Designing an antibody Fv against 5-aminolevulic acid synthase

The surface this binder covers on 5-aminolevulic acid synthase from Paracoccaceae is built mostly of helices and loops, with hydrophobic side chains alongside several acidic ones. Every structure and binding outcome here comes from computation, and none has been measured.

Target sequence: MRLKTIGLAAGLMLASTALVSAQDIQAESYQLDGVQITVIAHPFLAEDELMTLRLVGQNRDALELFVPDGPGYAALAIAPEEGFVRNGVPVDSAIAISGLQDIDTARASALEACDAARQTTQNCVVALEVAPR

Starting Fv: VH: QVQLQESGPGLVKPSQTLSLTCTVSGGSINSAFTLWSWIRQPPGKGLEWIGVISGSGRTKYSPSLKSRVSISWDTSKNQFSLKLSSVTPADTAVYYCARGFFYVLDASPGYWGQGTMVTVSS VL: QSALTQPPSVSGTPGQSVTISCAGANNIGGFPNYVSWYQQLPGTAPKLMIYKVSSRFSGIPDRFSGSKSGNTASLTISGLQAEDEADYYCASDEDISITVFGTGTKLTVL

This is the structural model for those sequences.
């Protein structure tokens, strides 16, 4: 399975090339006082995990628990077989990086940290992105 | 598996600041969606939530204690700490540190330290 | 700080079912307010039994079950055993990431 470009523009999209399935994974866009939050609704996410990411996009107090208030881009990466909460236990490989100058750097940093910490074989993927005003 | 251990003085004089530290092992204190809580229980009484510091460093405090409480962390030592100022004998309790996690609206702590008794003598 | 309301005590005999109520877990800003349940044996820290209203924590026997109707949650212990004698506390959020505990219930096994 492939995942292509996850588009943030217009709150829709994903992408990619040729052989890959379009629309396997949806990106959901939220805005809190100009801060843009993108939730990537991977099918492997448990329902309560996905609801938590959606809460982060819809509530200022919840966003602040995830990232400090302030400038910069942030991203959360997770290992597909591990998630970020499983059976009531937080997962150590779920890594958030914040305070960076652009989204590409935030994604790359989060993925690198998550891949270094995961104990399973599938590469980490981004599940949450935060862009400042 | 995560383990939590409280440490600090067992006896504090009235009007002083109670200071406790929780040392965390088997997991990182700044992991995403993790909440690190202080809870207390006066002898023979119920549980009272004091406050929390999140894996991002954000704090929230019990409204009834907010004016006297401060929670901080030292991520290099994997520790978080409680300070409660201007203590009175009513602050005598077993103090617990605990780990919960934020998902949905369920912040309840799941892993607890064994607790440490703090007596405020009058 | 407000507390969730629980009966001060309940009792039962081995093999019976008992139910402990927990009132006051109101929704927060349109989101459901989940309830958790803790068992506390004398001289020990509380142990998480049930989270997210009805999910058993790891290692908890299925004779412990949770439910919620309106703003009142219930812990049901079926097949009561002598080792179930303990104090039981419910907990929920008062606001996002602000926890409130119930008043506590002493369960006596006769």
């Amino acid at each position: 399975m492939r995942l292509k470009t996850i588009g943030l523009a217009a709150g829709l999209m994903l992408a990619s090339t040729a052989l890959v399935s379009a629309q396997d994974i949806q990106a959901e866009s939220y805005q809190l006082d100009g801060v843009q939050i993108t939730v990537i609704a991977h099918p492997f996410l448990a329902e309560d995990e996905l609801m938590t990411l959606r809460l982060v996009g819809q509530n200022r107090d919840a966003l602040e628990l995830f990232v400090p208030d302030g400038p910069g881009y942030a991203a959360l990466a997770i290992a597909p077989e591990e998630g970020f909460v499983r059976n009531g236990v937080p997962v150590d490989s779920a890594i958030a990086i914040s305070g960076l100058q652009d989204i590409d750097t935030a994604r790359a940093s989060a993925l690198e940290a998550c891949d270094a910490a995961r104990q399973t074989t599938q590469n980490c993927v981004v599940a949450l992105e935060v862009a400042p005003r | 598996q995560v383990q939590l251990q409280e440490s600090g003085p067992g006896l504090v004089k009235p009007s002083q600041t109670l200071s406790l530290t929780c040392t965390v092992s088997g997991g990182s204190i700044n992991s995403a969606f993790t909440l690190w809580s202080w809870i207390r229980q006066p002898p023979g009484k119920g549980l009272e939530w004091i406050g929390v510091i999140s894996g991002s460093g954000r704090t929230k405090y019990s409204p009834s204690l907010k004016s006297r409480v401060s929670i901080s962390w030292d991520t290099s030592k994997n520790q978080f700490s409680l300070k409660l100022s201007s203590v009175t004998p009513a602050d005598t309790a077993v103090y617990y540190c605990a780990r919960g996690f934020f998902y949905v609206l369920d912040a309840s702590p799941g892993y607890w330290g064994q607790g440490t008794m703090v007596t405020v003598s009058s | 700080q407000s507390a969730l309301t629980q009966p001060p005590s309940v009792s039962g005999t081995p093999g019976q079912s008992v139910t402990i109520s927990c009132a006051g877990a109101n929704n927060i800003g349109g989101f459901p307010n989940y309830v958790s349940w803790y068992q506390q044996l004398p001289g020990t820290a509380p142990k998480l039994m049930i989270y997210k209203v009805s999910s058993r924590f790891s290692g908890i026997p299925d004779r412990f079950s949770g439910s919620k109707s309106g703003n009142t949650a219930s812990l049901t212990i079926s097949g009561l055993q002598a080792e179930d004698e303990a104090d039981y506390y419910c907990a929920s959020d008062e606001d996002i990431s602000i926890t409130v505990f119930g008043t506590g219930t002493k369960l006596t096994v006769l």

Binder residues carry H: for the heavy chain or L: for the light chain, and target residues have no prefix. Numbering is sequential along each chain.

At the start, H:F33 in CDR-H1 rests against T52, L53, V56, F66, L76 and F84. CDR-H2 follows the stretch from D61 to P68, while CDR-H3 reaches both the helix around T52 and the loop from V85 to P90. Each design is made from, and compared with, the best so far, which we call the reference.

1. Would you expect H:Y103->F/H:Y111->R/L:F57->I to loosen the binder's hold on the target? No, the predicted hold is about the same, and the reference stays. In CDR-H3, H:F103 lies against D48 and V85 just as the tyrosine does, suggesting that the hydroxyl is dispensable. The other substitutions give up only glancing contacts with the loop from N87 to V89.

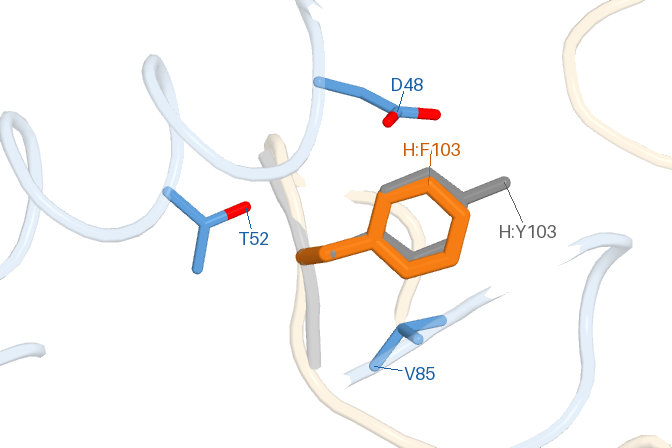
H:Y103->F beside D48, T52 and V85, with the old side chain gray, the new one orange and target residues blue. Here and below, any dashes link polar atoms that lie close in one sampled model; a bond that most other predictions lack is treated as absent in the text.

2. Is the H:S54->A/H:F102->L variant an improvement over the reference? No, it is predicted to be on par, and we leave it. In CDR-H2, H:A54 keeps the serine's contact with L65. In CDR-H3, the smaller H:L102 retains L55 but lets go of T52, A62 and L65, so the ring's full reach seems unnecessary here.

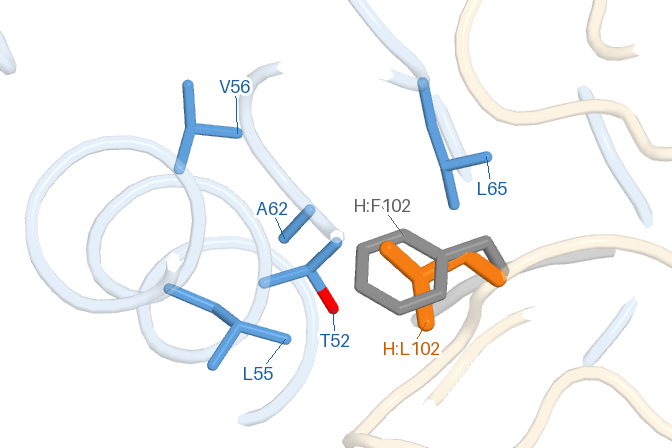
H:F102->L with T52, L55, V56, A62 and L65.

3. Does H:G55->N/L:S97->G make this a better binder? Yes, by prediction it does, and this becomes the reference. Where glycine has no lasting contact, H:N55 in CDR-H2 leans on F66 and hydrogen-bonds to its backbone. L:G97 in CDR-L3 largely withdraws from L65. Elsewhere, H:S31 gains a hydrogen bond to D92, H:A32 meets A94 and H:L35 meets F66. The backbone bond is a plausible cause, although the two substitutions are not tested apart.

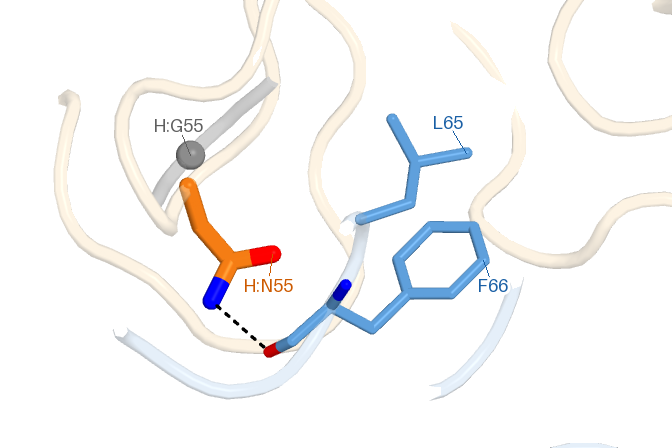
H:G55->N next to L65 and F66.

4. Does H:L35->F/H:R99->K/L:G97->I give us a better or a worse binder? A far worse one in the prediction, so the reference stands. H:F35 in CDR-H1 keeps L65 but loses F66. H:K99 in CDR-H3 stays on P90 but, despite its positive charge, lacks the arginine's salt bridge to D92. L:I97 gains packing against L65, while H:N55 loses its bond to F66. Perhaps the added bulk near L65 disturbs the fit.

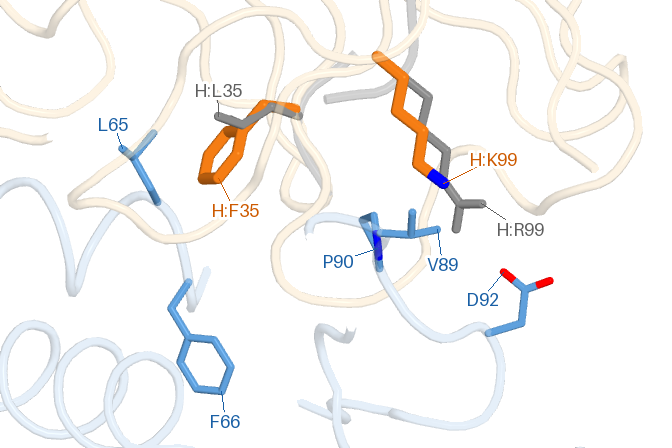
H:R99->K and H:L35->F with L65, F66, V89, P90 and D92.

5. Is H:F33->H/H:R99->I/H:F102->H harmful or helpful? Very harmful to predicted binding, and it is dropped. H:H33 retains F66 and F84 but loses T52, L53, V56 and L76. H:I99 cannot form the D92 salt bridge, and position H:102 trades F66, its partner in this reference, for V85. The smaller, more polar histidine probably suits the hydrophobic patch poorly, though all three substitutions may contribute.

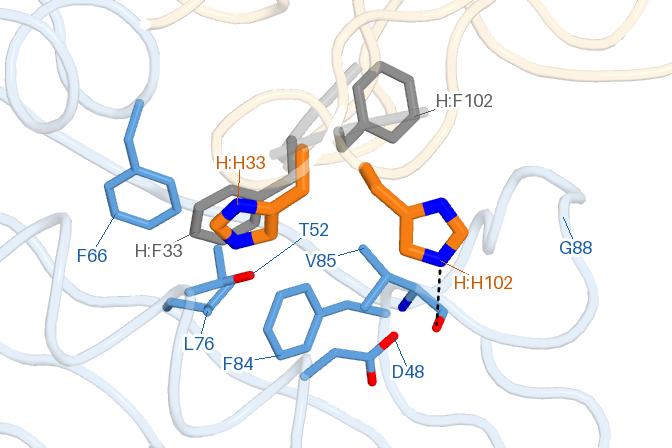
H:F33->H and H:F102->H among T52, F66, L76, F84 and V85.

6. Would you expect H:F33->L/L:Y51->H/L:K52->R to loosen the hold? Yes, the modelled hold loosens greatly, and we keep the reference. Leucine at H:33 is hydrophobic, yet like histidine it reaches only F66 and F84, which suggests that size and shape matter. In the framework, L:H51 loses the tyrosine's hydrogen bond to the G88 backbone, while L:R52 in CDR-L2 preserves the salt bridge to D48.

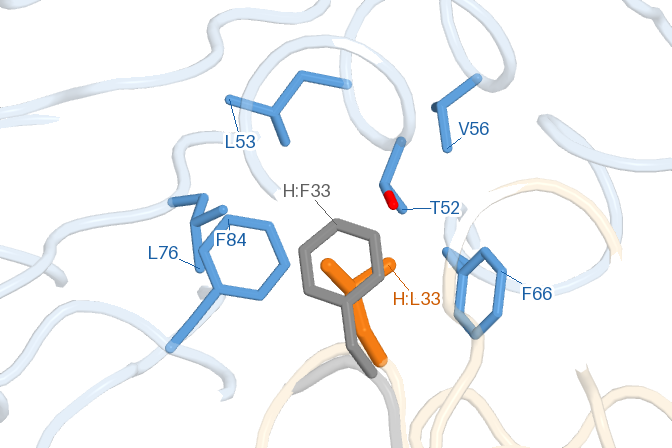
H:F33->L with T52, L53, V56, F66, L76 and F84.

7. Is H:V104->D/L:F31->I an improvement? No, it is a predicted step backward and is set aside. In CDR-H3, valine only grazes L55, whereas H:D104 makes a backbone hydrogen bond with T52 and lies against D48. Bringing two acids together may cost more than that bond returns. In CDR-L1, L:I31 also loses the phenylalanine's contact with L55.

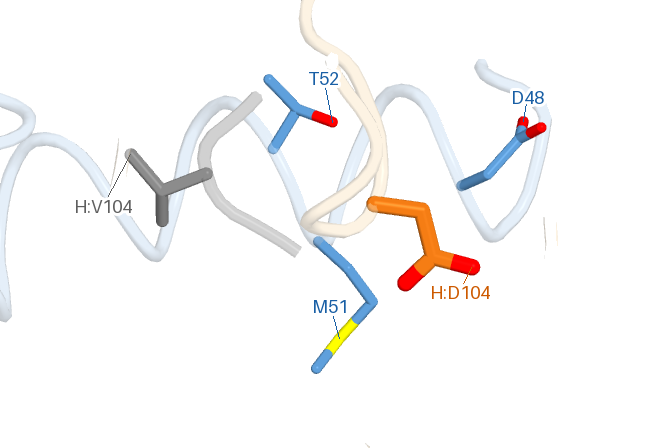
H:V104->D near D48, M51 and T52, with the old binder laid onto the new pose.

8. Does H:N30->L/H:Y103->N make the binder better? No, predicted binding is much the same, so the reference remains. Neither residue at H:30 in CDR-H1 engages the target. H:N103 keeps D48 and V85 and adds a hydrogen bond to D48, so an aromatic ring appears optional there.

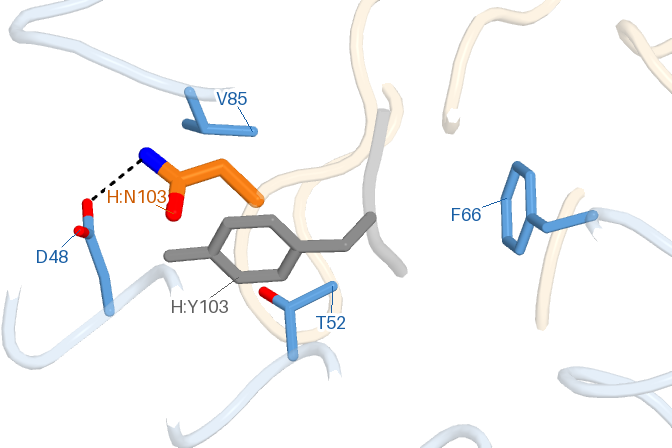
H:Y103->N with D48, T52, F66 and V85.

9. How would you judge H:S31->T/H:Y103->F/L:F31->I, better or worse? Better, as computed, and it becomes the reference. H:T31 in CDR-H1 exchanges the serine's hydrogen bond to D92 for packing against P90, which may suit its extra methyl group. H:F103 slips away from D48 and V85, and L:I31 only brushes L55, so the contacts do not readily explain the gain. Since L:F31->I also appears in design 7, the aspartate now looks the likelier problem there.

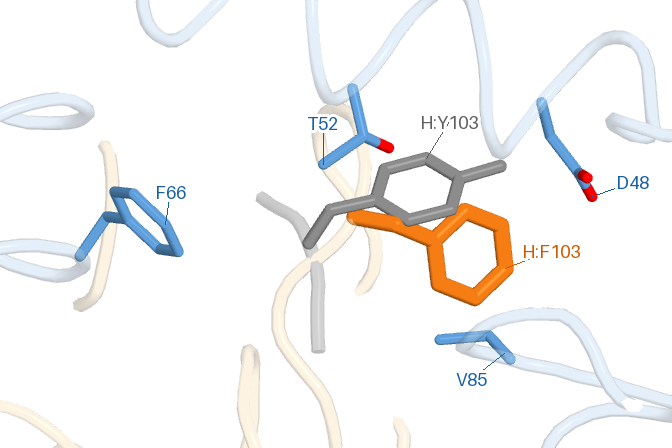
H:Y103->F with D48, T52, F66 and V85.

10. Is H:T31->D/H:R58->Q/L:D95->T harmful or helpful? Strongly harmful, the prediction says, and we discard it. H:D31 leaves P90 and sits against D92, where like charges probably repel. H:Q58 in CDR-H2 keeps E64 and L65 and adds P68, but removes a positive charge beside E64, and H:S56 loses its bond to that residue's backbone. L:T95 in CDR-L3 takes an acid away from D61, but any relief seems outweighed.

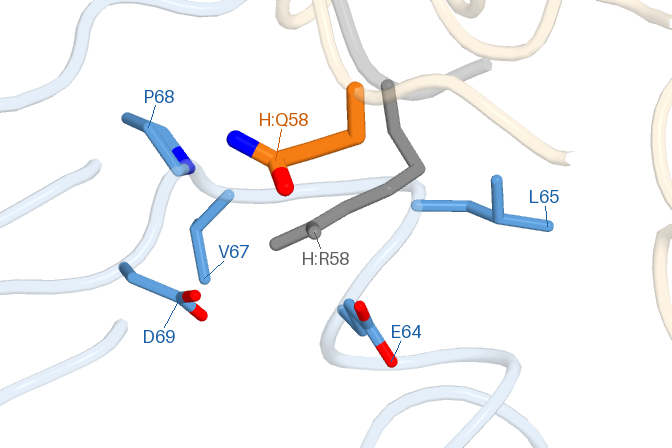
H:R58->Q alongside E64, L65, V67, P68 and D69.

11. Would you expect H:G100->Y/L:I96->F to loosen the hold? Yes, the computed hold is far looser, and the reference stays. H:Y100 in CDR-H3 merely skims P90, as glycine does, while position L:96 in CDR-L3 moves from N59 and D61 to L55 and L65. The whole binder shifts, gaining hydrogen bonds to G88 and D92 but losing the H:K60 salt bridge to D61 and the contacts of H:F101 with V85 and P90. One or both rings may be too bulky for the earlier pose.

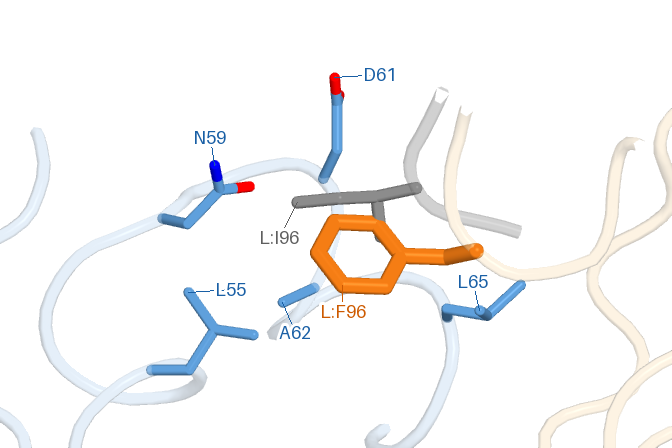
L:I96->F with L55, N59, D61, A62 and L65.

12. Is H:G27->R/L:K52->H an improvement over the reference? No, predicted binding is worse, and it is not kept. H:R27 in CDR-H1 turns a faint contact with D92 into a salt bridge. L:H52, probably uncharged, replaces the lysine's salt bridge and packing at D48 with a hydrogen bond. The charge pair at D48 may be worth more than the new one.

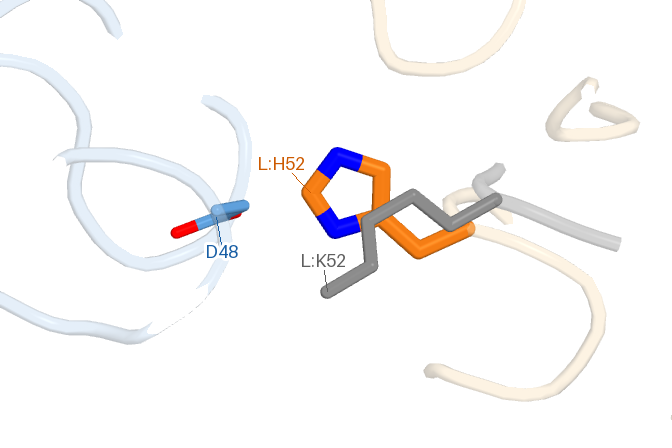
L:K52->H beside D48.

13. Does H:Y111->E/L:Y34->H/L:Y51->L make a better binder? No, it is predicted to be comparable, leaving the reference in place. H:E111 in CDR-H3 eases off V89, and L:H34 in CDR-L1 gives up a marginal contact with M51. L:L51 loses the tyrosine's packing at N87 and G88 and its backbone bond. That loss seems affordable, which points toward H:F33->L as the main trouble in design 6.

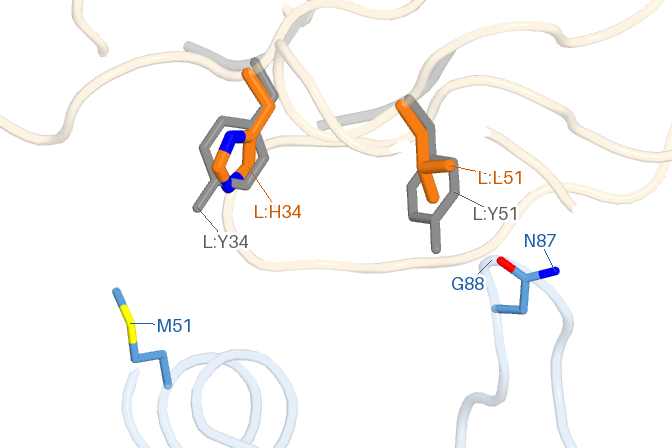
L:Y51->L and L:Y34->H with M51, N87 and G88.

14. Would you say H:N30->R/H:F101->V/H:A107->V yields a better or a worse binder? A better one by prediction, and it becomes the reference. In CDR-H3, the compact H:V101 keeps V85 and P90 while releasing G88. Positions H:30 and H:107 have no stable contact before or after. Loop shape or distant attraction between arginine and the acidic surface could contribute, but the contacts leave the gain unexplained.

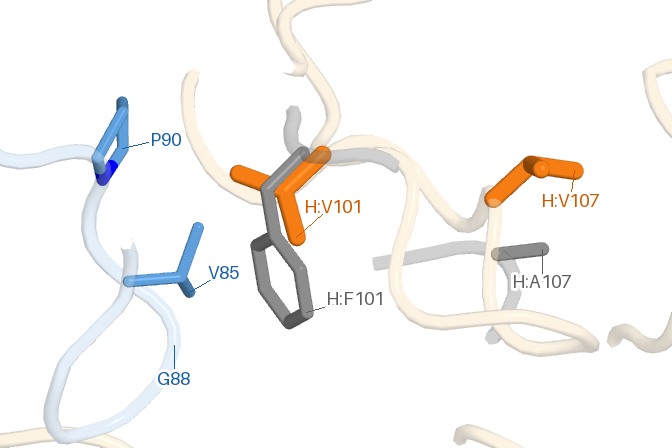
H:F101->V and H:A107->V with V85, G88 and P90.

Design 14 is the best overall, carrying the substitutions of designs 3, 9 and 14. It is predicted to bind far better than the start, with a confidently modelled interface.

Final Fv: VH: QVQLQESGPGLVKPSQTLSLTCTVSGGSIRTAFTLWSWIRQPPGKGLEWIGVISNSGRTKYSPSLKSRVSISWDTSKNQFSLKLSSVTPADTAVYYCARGVFFVLDVSPGYWGQGTMVTVSS VL: QSALTQPPSVSGTPGQSVTISCAGANNIGGIPNYVSWYQQLPGTAPKLMIYKVSSRFSGIPDRFSGSKSGNTASLTISGLQAEDEADYYCASDEDIGITVFGTGTKLTVL

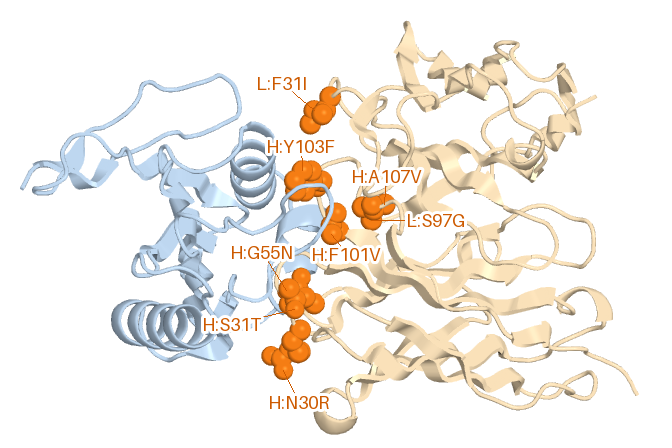
The final complex, with the target pale blue, the binder pale orange and side chains that differ from the start as orange spheres.

So what does this target want? The predictions favor a large hydrophobic ring at H:33, against T52, L53, F66, L76 and F84. They favor small hydrogen-bonding side chains in CDR-H2, where H:N55 and H:S56 meet the backbone from E64 to F66. They also favor positive charges near the acids: H:R58 at E64, H:K60 at D61, L:K52 at D48 and H:R99 by P90 and D92. Moderate hydrophobic side chains serve at H:101, H:104 and L:96, while H:102, H:103 and L:51 tolerate some variety.

The cautions are inferences, because the substitutions come in groups. The predictions disfavor shrinking H:F33, placing acids beside D48 or D92, removing established positive charges, and adding bulky rings at H:35, H:100 or L:96.